# Designing a minibinder against a bacterial UPF0149 family protein

Target, a bacterial UPF0149 family protein: MPNNRELPGFDQVDAALVRQRLGVDAPELHGLMSGYLAAGGTLNEDGWLAQLHVDADAGGPIEPLLQTLLQVTRFALEDPDLGFELLLPDDEAALAERIDHLFLWCQGFVAGFALVPAAPSLGEDAREALEDISRIAAFRVSDEDQDEQAFMEIAEFVRVAVLLIHGDTRPPRDGSTRLH

Starting binder: FDRDFYIELLERLLRFMVRFLAQRRNVSPEDLEEFVEMVEELEKAMEEDGDYTDFDEVYNAFEELVRR

In silico complex, binder last:
């Protein structure tokens, strides 16, 4: 059995998307589901690709690897040890490709967040974080932007920002609210 | 990336880190104060010299405190 707590590999997810003839890249899909969940949305186990507006050739079942990706993502967003990770190409890929995929991840996140019909109540920090992700999503790779240290630090910003946004939108789990 | 935007993101990330640690019951007041001092030293270097080379050390300290 694969480990349900480890994020599937980028190449494995990319291959699954090709097999299912889905018109999204791996970081875009992970961004979409993360954004939808961070907005407080609920993804159905049988139809979550359609909820994310991902066109499938047929209404066939979602591949097990993509179901694992969703399950791990839900778990990671709820992880008190902040174990959420972005699905990006590994460090063997060219830096320009890694940077471009970070922007694509952010584009997916913003789109997925926007798909949830109720406007979530965000604190000031979460609103700033969402605006920052939106600005990153609008960037394009240029010769001037190929700095690996900056890439890694912006990716960490996005990771922490997503967790902050999700923290604002999830239901309270403290049963003591009724006592006051 | 615009350098001003990049520095803005790093400053917000430092603030978010302090917020996450302050909300955790497993982080002692002494550990939080020590982390805040690290953040303040980095913010001073960023403000005075545009120097953020120690960001990795601050981030690693954050990760260790989260995982206690």
């Amino acid at each position: 059995m694969p480990n349900n707590r480890e994020l599937p590999g980028f190449d494995q997810v990319d291959a699954a998307l090709v097999r299912q003839r889905l018109g999204v890249d791996a970081p875009e899909l992970h961004g979409l589901m993360s954004g939808y969940l961070a907005a407080g949305g609920t993804l159905n186990e049988d139809g979550w690709l359609a909820q994310l507006h991902v066109d499938a050739d047929a209404g066939g079942p979602i591949e097990p690897l993509l179901q694992t990706l969703l399950q791990v993502t839900r778990f990671a967003l709820e992880d008190p040890d902040l174990g959420f990770e972005l699905l990006l190409p590994d460090d063997e890929a060219a830096l320009a490709e890694r940077i471009d995929h970070l922007f694509l991840w952010c584009q997916g996140f913003v789109a997925g967040f926007a798909l949830v019909p109720a406007a979530p109540s965000l604190g000031e920090d979460a609103r700033e974080a969402l605006e920052d992700i939106s600005r990153i999503a609008a960037f394009r790779v240029s010769d001037e932007d190929q700095d690996e240290q900056a890439f890694m630090e912006i990716a960490e910003f996005v990771r922490v920002a997503v967790l902050l946004i999700h923290g604002d939108t999830r239901p309270p789990r403290d049963g003591s609210t009724r006592l006051h | 990336f615009d350098r001003d935007f990049y520095i803005e993101l790093l400053e917000r990330l430092l603030r978010f880190m302090v917020r996450f640690l302050a909300q955790r019951r497993n982080v002692s007041p002494e550990d939080l104060e020590e982390f805040v001092e690290m953040v303040e030293e980095l913010e001073k270097a960023m403000e005075e010299d545009g120097d953020y080379t120690d960001f990795d050390e601050v981030y690693n300290a954050f990760e260790e405190l989260v995982r206690r």

All structures and effects on binding described here are a model's predictions, presumably reasonable but never measured.

## Helix 1 and its neighbours on helix 3

Step 1 made the swaps L9M and R15H in the binder's first helix. L9 had packed against the target's D132, I136, I154 and F157, while R15 formed salt bridges with its D125 and E128. The variant came out far behind the starting baseline in the prediction. M9 kept only I154 and F157, and H15 found no steady partner. Poorer packing and the missing positive charge may both have contributed.

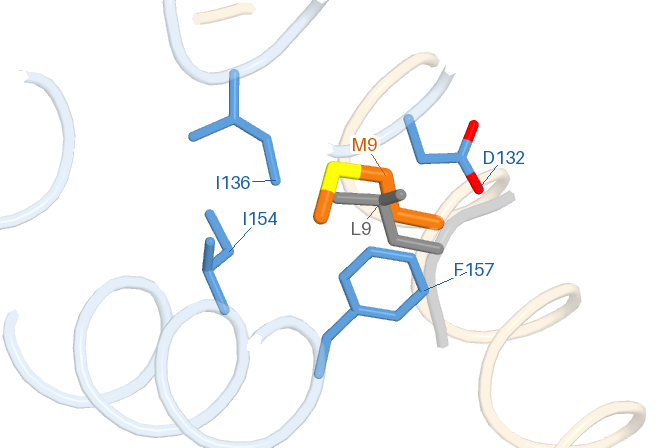
L9M beside target D132, I136, I154 and F157, with the old side chain gray, the new one orange and target residues blue. These views use one predicted model apiece and draw its polar contacts as dashes; a bond that most other predictions lack is treated as absent in the text.

Step 2 combined Y6R and Y59V. Y6 had touched target A150, E153 and I154, and Y59 had hydrogen-bonded to target E156 and R159. A large predicted gain made this the baseline. R6 formed salt bridges with D147 and E153 and still packed on A150, while V59 simply rested on E156. A positive side chain plausibly suited this acidic patch, although neither swap was tested alone.

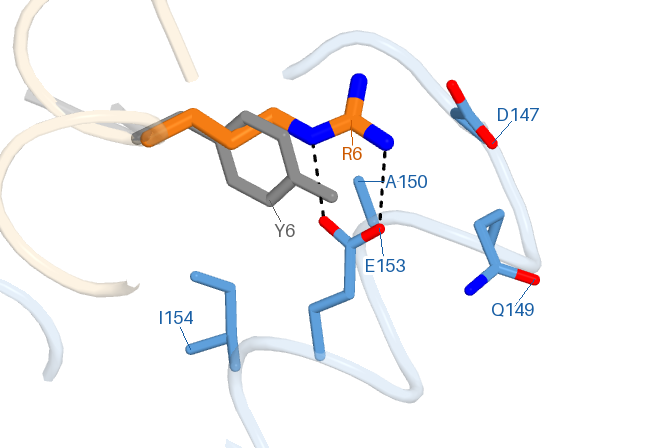
Y6R with target D147, A150, E153 and I154.

Step 3 introduced R12Q and F16S. R12 had paired with target D132 and lain against E128, and F16 had covered target D125, A129, F157, V160 and L164. The design fell far behind in the prediction. Its pose shifted, Q12 made only a hydrogen bond to D132, and S16 just grazed L164. Serine was probably too small to cover the nonpolar surface, and glutamine lacked the charge for a salt bridge.

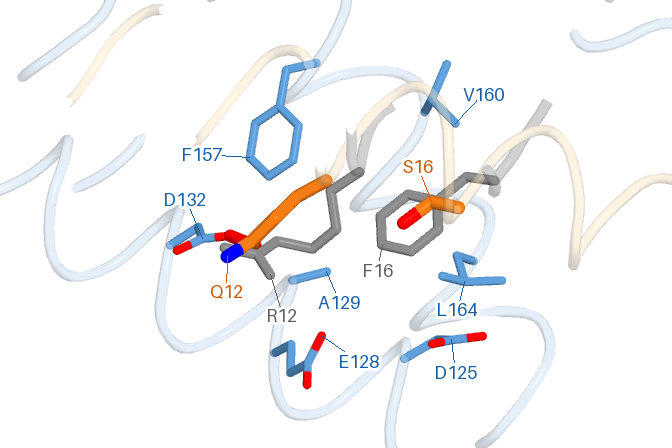
R12Q and F16S with target E128, D132, F157 and L164.

Step 4 tried F16Y at that same surface, together with E63R. E63 had paired with target R159 but also sat near the like-charged E156. This variant came out ahead in the prediction, and both swaps were carried forward. Y16 kept most of the ring's packing and added hydrogen bonds to target E128 and the D125 backbone. R63 paired with target E85 and E156, at the price of lying near R159. Either set of new polar contacts could have helped.

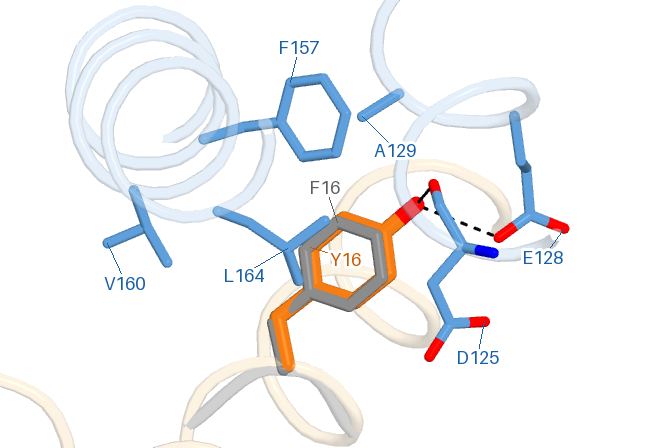
F16Y with target D125, E128, A129, F157 and L164.

Step 5 brought in R6H and F55R. R6 had bridged target D147 and E153, and F55 had packed on E153 and E156. The result was a large predicted loss. H6 kept A150 and a hydrogen bond to E153 but no salt bridges, whereas R55 paired with E153. A positive charge at position 55 apparently could not stand in for the one at position 6.

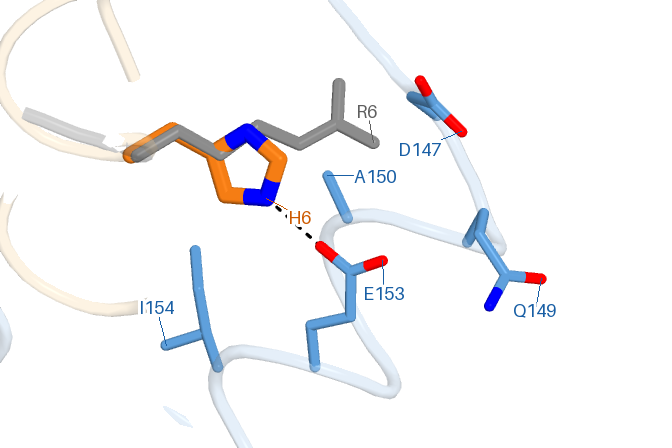
R6H with target D147, A150 and E153.

## The target's P80–L82 loop and the face of helix 1

In step 6 the swaps were R19F and R24N. R19 had paired with target D125 and D168 and packed on L164, while R24 hydrogen-bonded to the target's P80 backbone. The variant came out about level in the prediction, and the baseline stayed. F19 retained only L164, and N24 had no steady contact. The lost polar contacts may have been exposed enough to water to matter little.

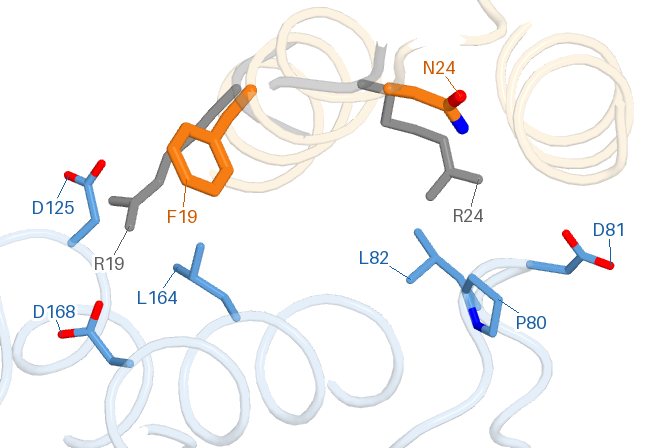
R19F and R24N with target P80, D125, L164 and D168.

Step 7 paired R24K with V66A. R24 had reached the target's P80 backbone, and V66 had rested on its D81 and L82. A predicted gain followed, and this became the baseline. K24 kept the backbone hydrogen bond and formed a salt bridge with D81, as R24 had in the starting design, while A66 touched only L82. The smaller side chains may have fitted the loop more comfortably.

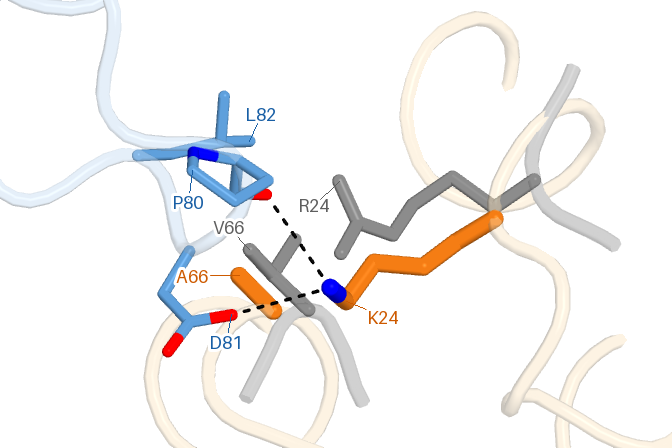
R24K and V66A with target P80, D81 and L82.

Step 8 tested L9H and Y16K. L9 had packed on target D132, I136 and F157, and Y16 on D125, A129, F157 and L164. The prediction put this design far behind. The model could not place the binder reliably, so no new contacts could be read. Putting polar side chains at both of these packing positions probably undermined the interface's nonpolar centre.

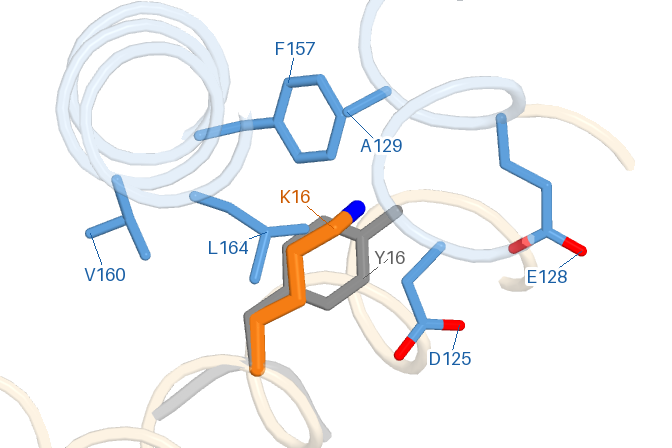
Y16K, laid onto the earlier design's pose, with target D125, A129, F157 and L164.

Step 9 changed the end of helix 3 with A66H and R67P. A66 had packed on target L82, and R67 had only brushed D81. This brought a large predicted loss. H66 added packing and a backbone hydrogen bond at D81, but the binder's K24 lost its salt bridge there. Histidine may have crowded the loop, or proline, which lacks a backbone NH, may have disturbed the helix.

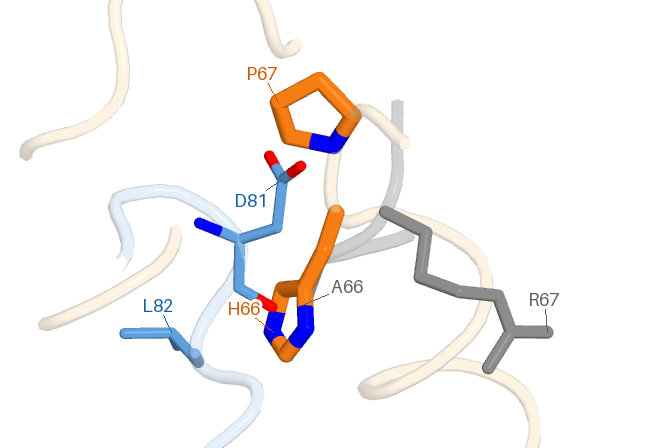
A66H and R67P with target D81 and L82.

Step 10 made R6N and L9Q, replacing the arginine that paired with target D147 and E153 and the leucine that lay on I136 and F157. The variant came out far behind in the prediction, with no dependable pose. Neutral amides could presumably replace neither the charge of R6 nor the nonpolar surface of L9.

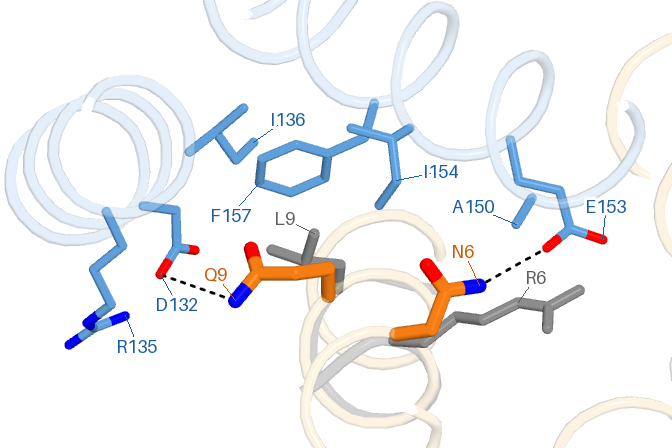
R6N and L9Q with target I136, A150, E153 and F157.

Step 11 introduced K24Y and R67A. K24 had held target P80 and D81, whereas R67 made only glancing contact with D81. The predicted loss was large. Y24 left the loop for target L164, G167 and D168, and A67 remained marginal. The binder's F20 also lost L82 and V160, and R19 lost D168, suggesting that the ring's new position unsettled its neighbours.

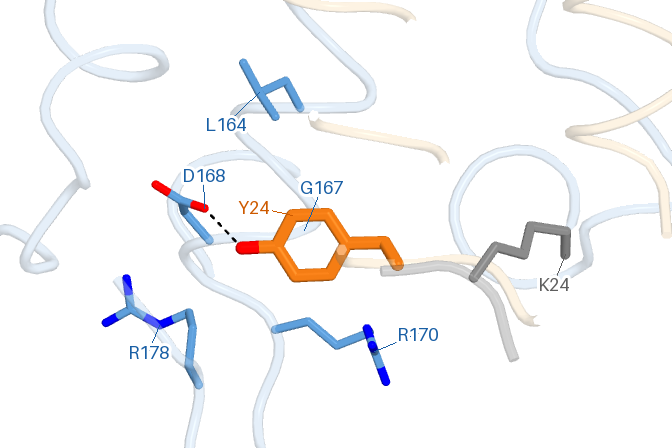
K24Y, with the old binder laid onto the new pose, beside target L164, G167 and D168.

Step 12 combined F20Y and R68E. F20 had sat among target L82, V160, L163 and L164, while R68 scarcely reached D81. The design landed far behind in the prediction. Y20 kept only L82, and E68 stayed at the fringe of D81. A hydroxyl likely fitted poorly in this nonpolar site, though a new negative charge near D81 could also have hurt.

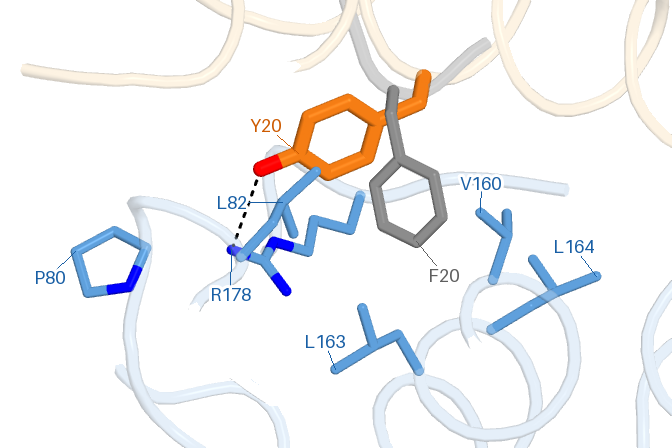
F20Y with target L82, V160, L163 and L164.

## The nonpolar contacts along the binder's helices

Step 13 tried L9F and A66S. L9 had touched target D132, I136 and F157, and A66 had touched L82. The outcome was a predicted loss. F9 reached further, adding target R135 and I154, and S66 stayed on L82, but the binder's F5 lost I136. The larger ring may have crowded F5, so wider contact did not necessarily mean a better fit.

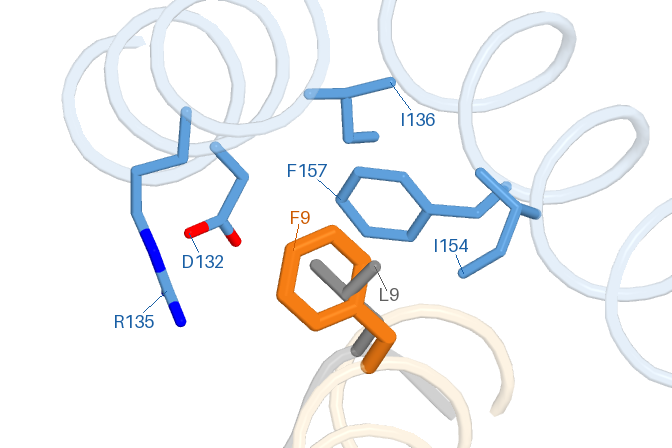
L9F with target D132, R135, I136, I154 and F157.

Step 14 made the swaps F5Y and D56N. F5 had packed on target R135, I136 and F139, while D56 lay at the margin of Q149 and M152. The prediction showed a large loss. Y5 hydrogen-bonded to target D132 but left I136, as did the binder's L9, and E8 lost its salt bridge to R135. N56 had no steady contact. The new hydrogen bond may have drawn the ring away from more valuable packing.

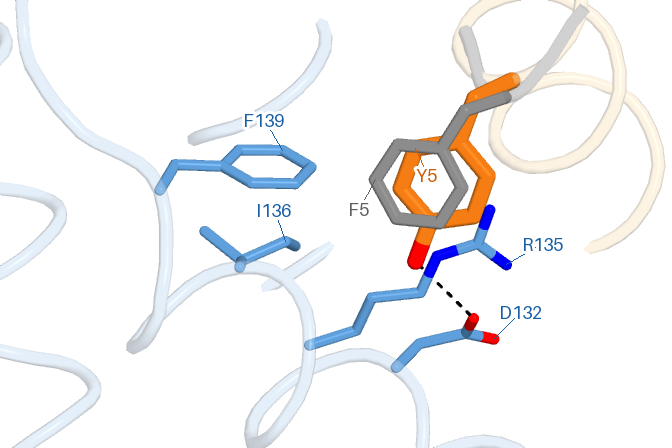
F5Y with target D132, R135, I136 and F139.

Step 15 brought L9I and Y16L. L9 had lain on target D132, I136 and F157, and Y16 had spanned D125, A129, F157 and L164. There was no clear predicted change, so the baseline was kept. I9 traded I136 for I154, and L16 packed on V160 and L164. Both stayed nonpolar, which may explain the tolerance. Neither a ring nor a hydroxyl seemed essential at position 16.

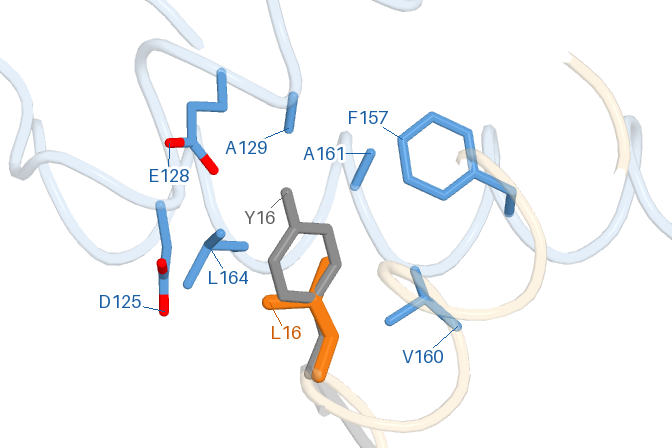
Y16L with target D125, A129, F157, V160 and L164.

Step 16 tested R12M and F20W. R12 had formed salt bridges with target E128 and D132, and F20 had filled the site between L82, V160, L163 and L164. The variant came out far behind in the prediction, and its placement was too uncertain to yield contacts. Methionine removed a well-matched charge, and tryptophan may have been too bulky.

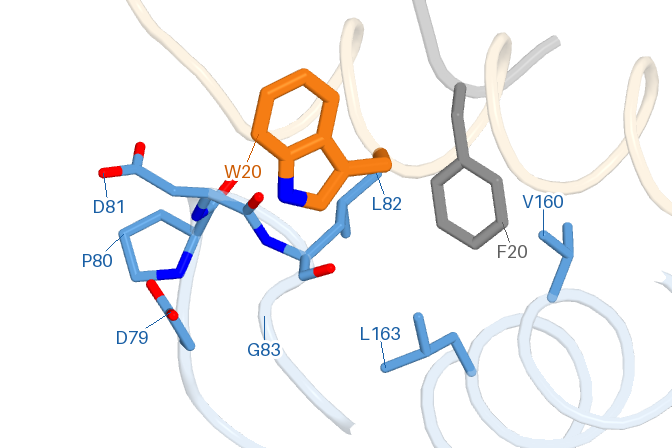
F20W, laid onto the earlier design's pose, with target L82, V160 and L163.

Step 17 paired F5L with F55R. F5 had covered target R135, I136 and F139, and F55 had rested on E153. A predicted loss resulted. L5 only skimmed R135, while R55 gained a salt bridge to E153 and a hydrogen bond to the target's Q149 backbone. Leucine probably lacked the ring's reach, but F55R also appeared in the loss at step 5 and may have shared the blame.

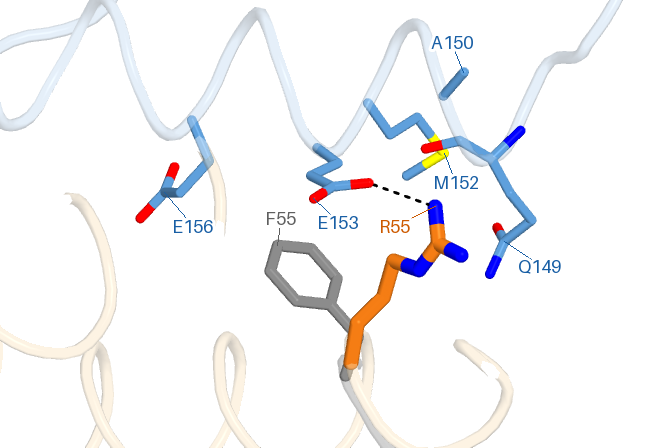
F55R with target Q149, A150 and E153.

Step 18 introduced F20L and F62E. Both phenylalanines had packed on target L82, and F20 also on V160, L163 and L164. The design came out behind in the prediction. L20 kept only L163 and L164, while E62 paired with target R159 but sat near the negative E156. Both swaps gave up L82, which likely cost more than the salt bridge returned.

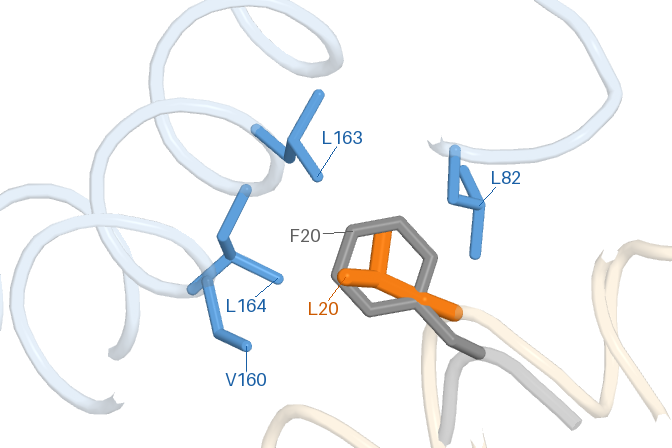
F20L with target L82, V160, L163 and L164.

## The interface as a whole

The best design was the baseline from step 7, carrying Y6R, F16Y, R24K, Y59V, E63R and V66A. It came out far ahead of the start in the prediction, with a confidently modelled interface.

Its sequence: FDRDFRIELLERLLRYMVRFLAQKRNVSPEDLEEFVEMVEELEKAMEEDGDYTDFDEVVNAFRELARR

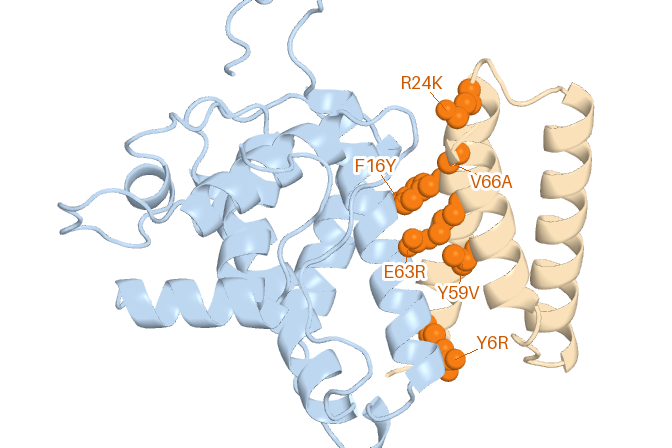
The whole final complex, with the target pale blue, the binder pale orange and side chains that differ from the start as orange spheres.

The predictions favored a nonpolar stripe along helix 1, flanked by positive charges, although paired swaps left each position's share uncertain. The stripe ran from binder F1, which was never varied, and F5 near target F139, through L9 and L13 on F157, to Y16 and F20 near L164. Phenylalanine fared best at positions 5 and 20, and leucine or isoleucine at 9, while position 16 accepted tyrosine, phenylalanine or leucine. On helix 3, F62 and a small residue at 66 covered target L82.

Around that stripe, the predictions favored R6 facing target D147 and E153, R12 and R15 facing D125, E128 and D132, K24 at D81, and R63 near E85 and E156. The charge at position 19 appeared more dispensable. They argued against removing the charge at 6 or 12, making 9 polar, putting serine or lysine at 16, adding a hydroxyl at 5 or 20, and placing bulky rings at 24 or 66. A new hydrogen bond or salt bridge tended not to pay when it came at the expense of well-fitted nonpolar packing.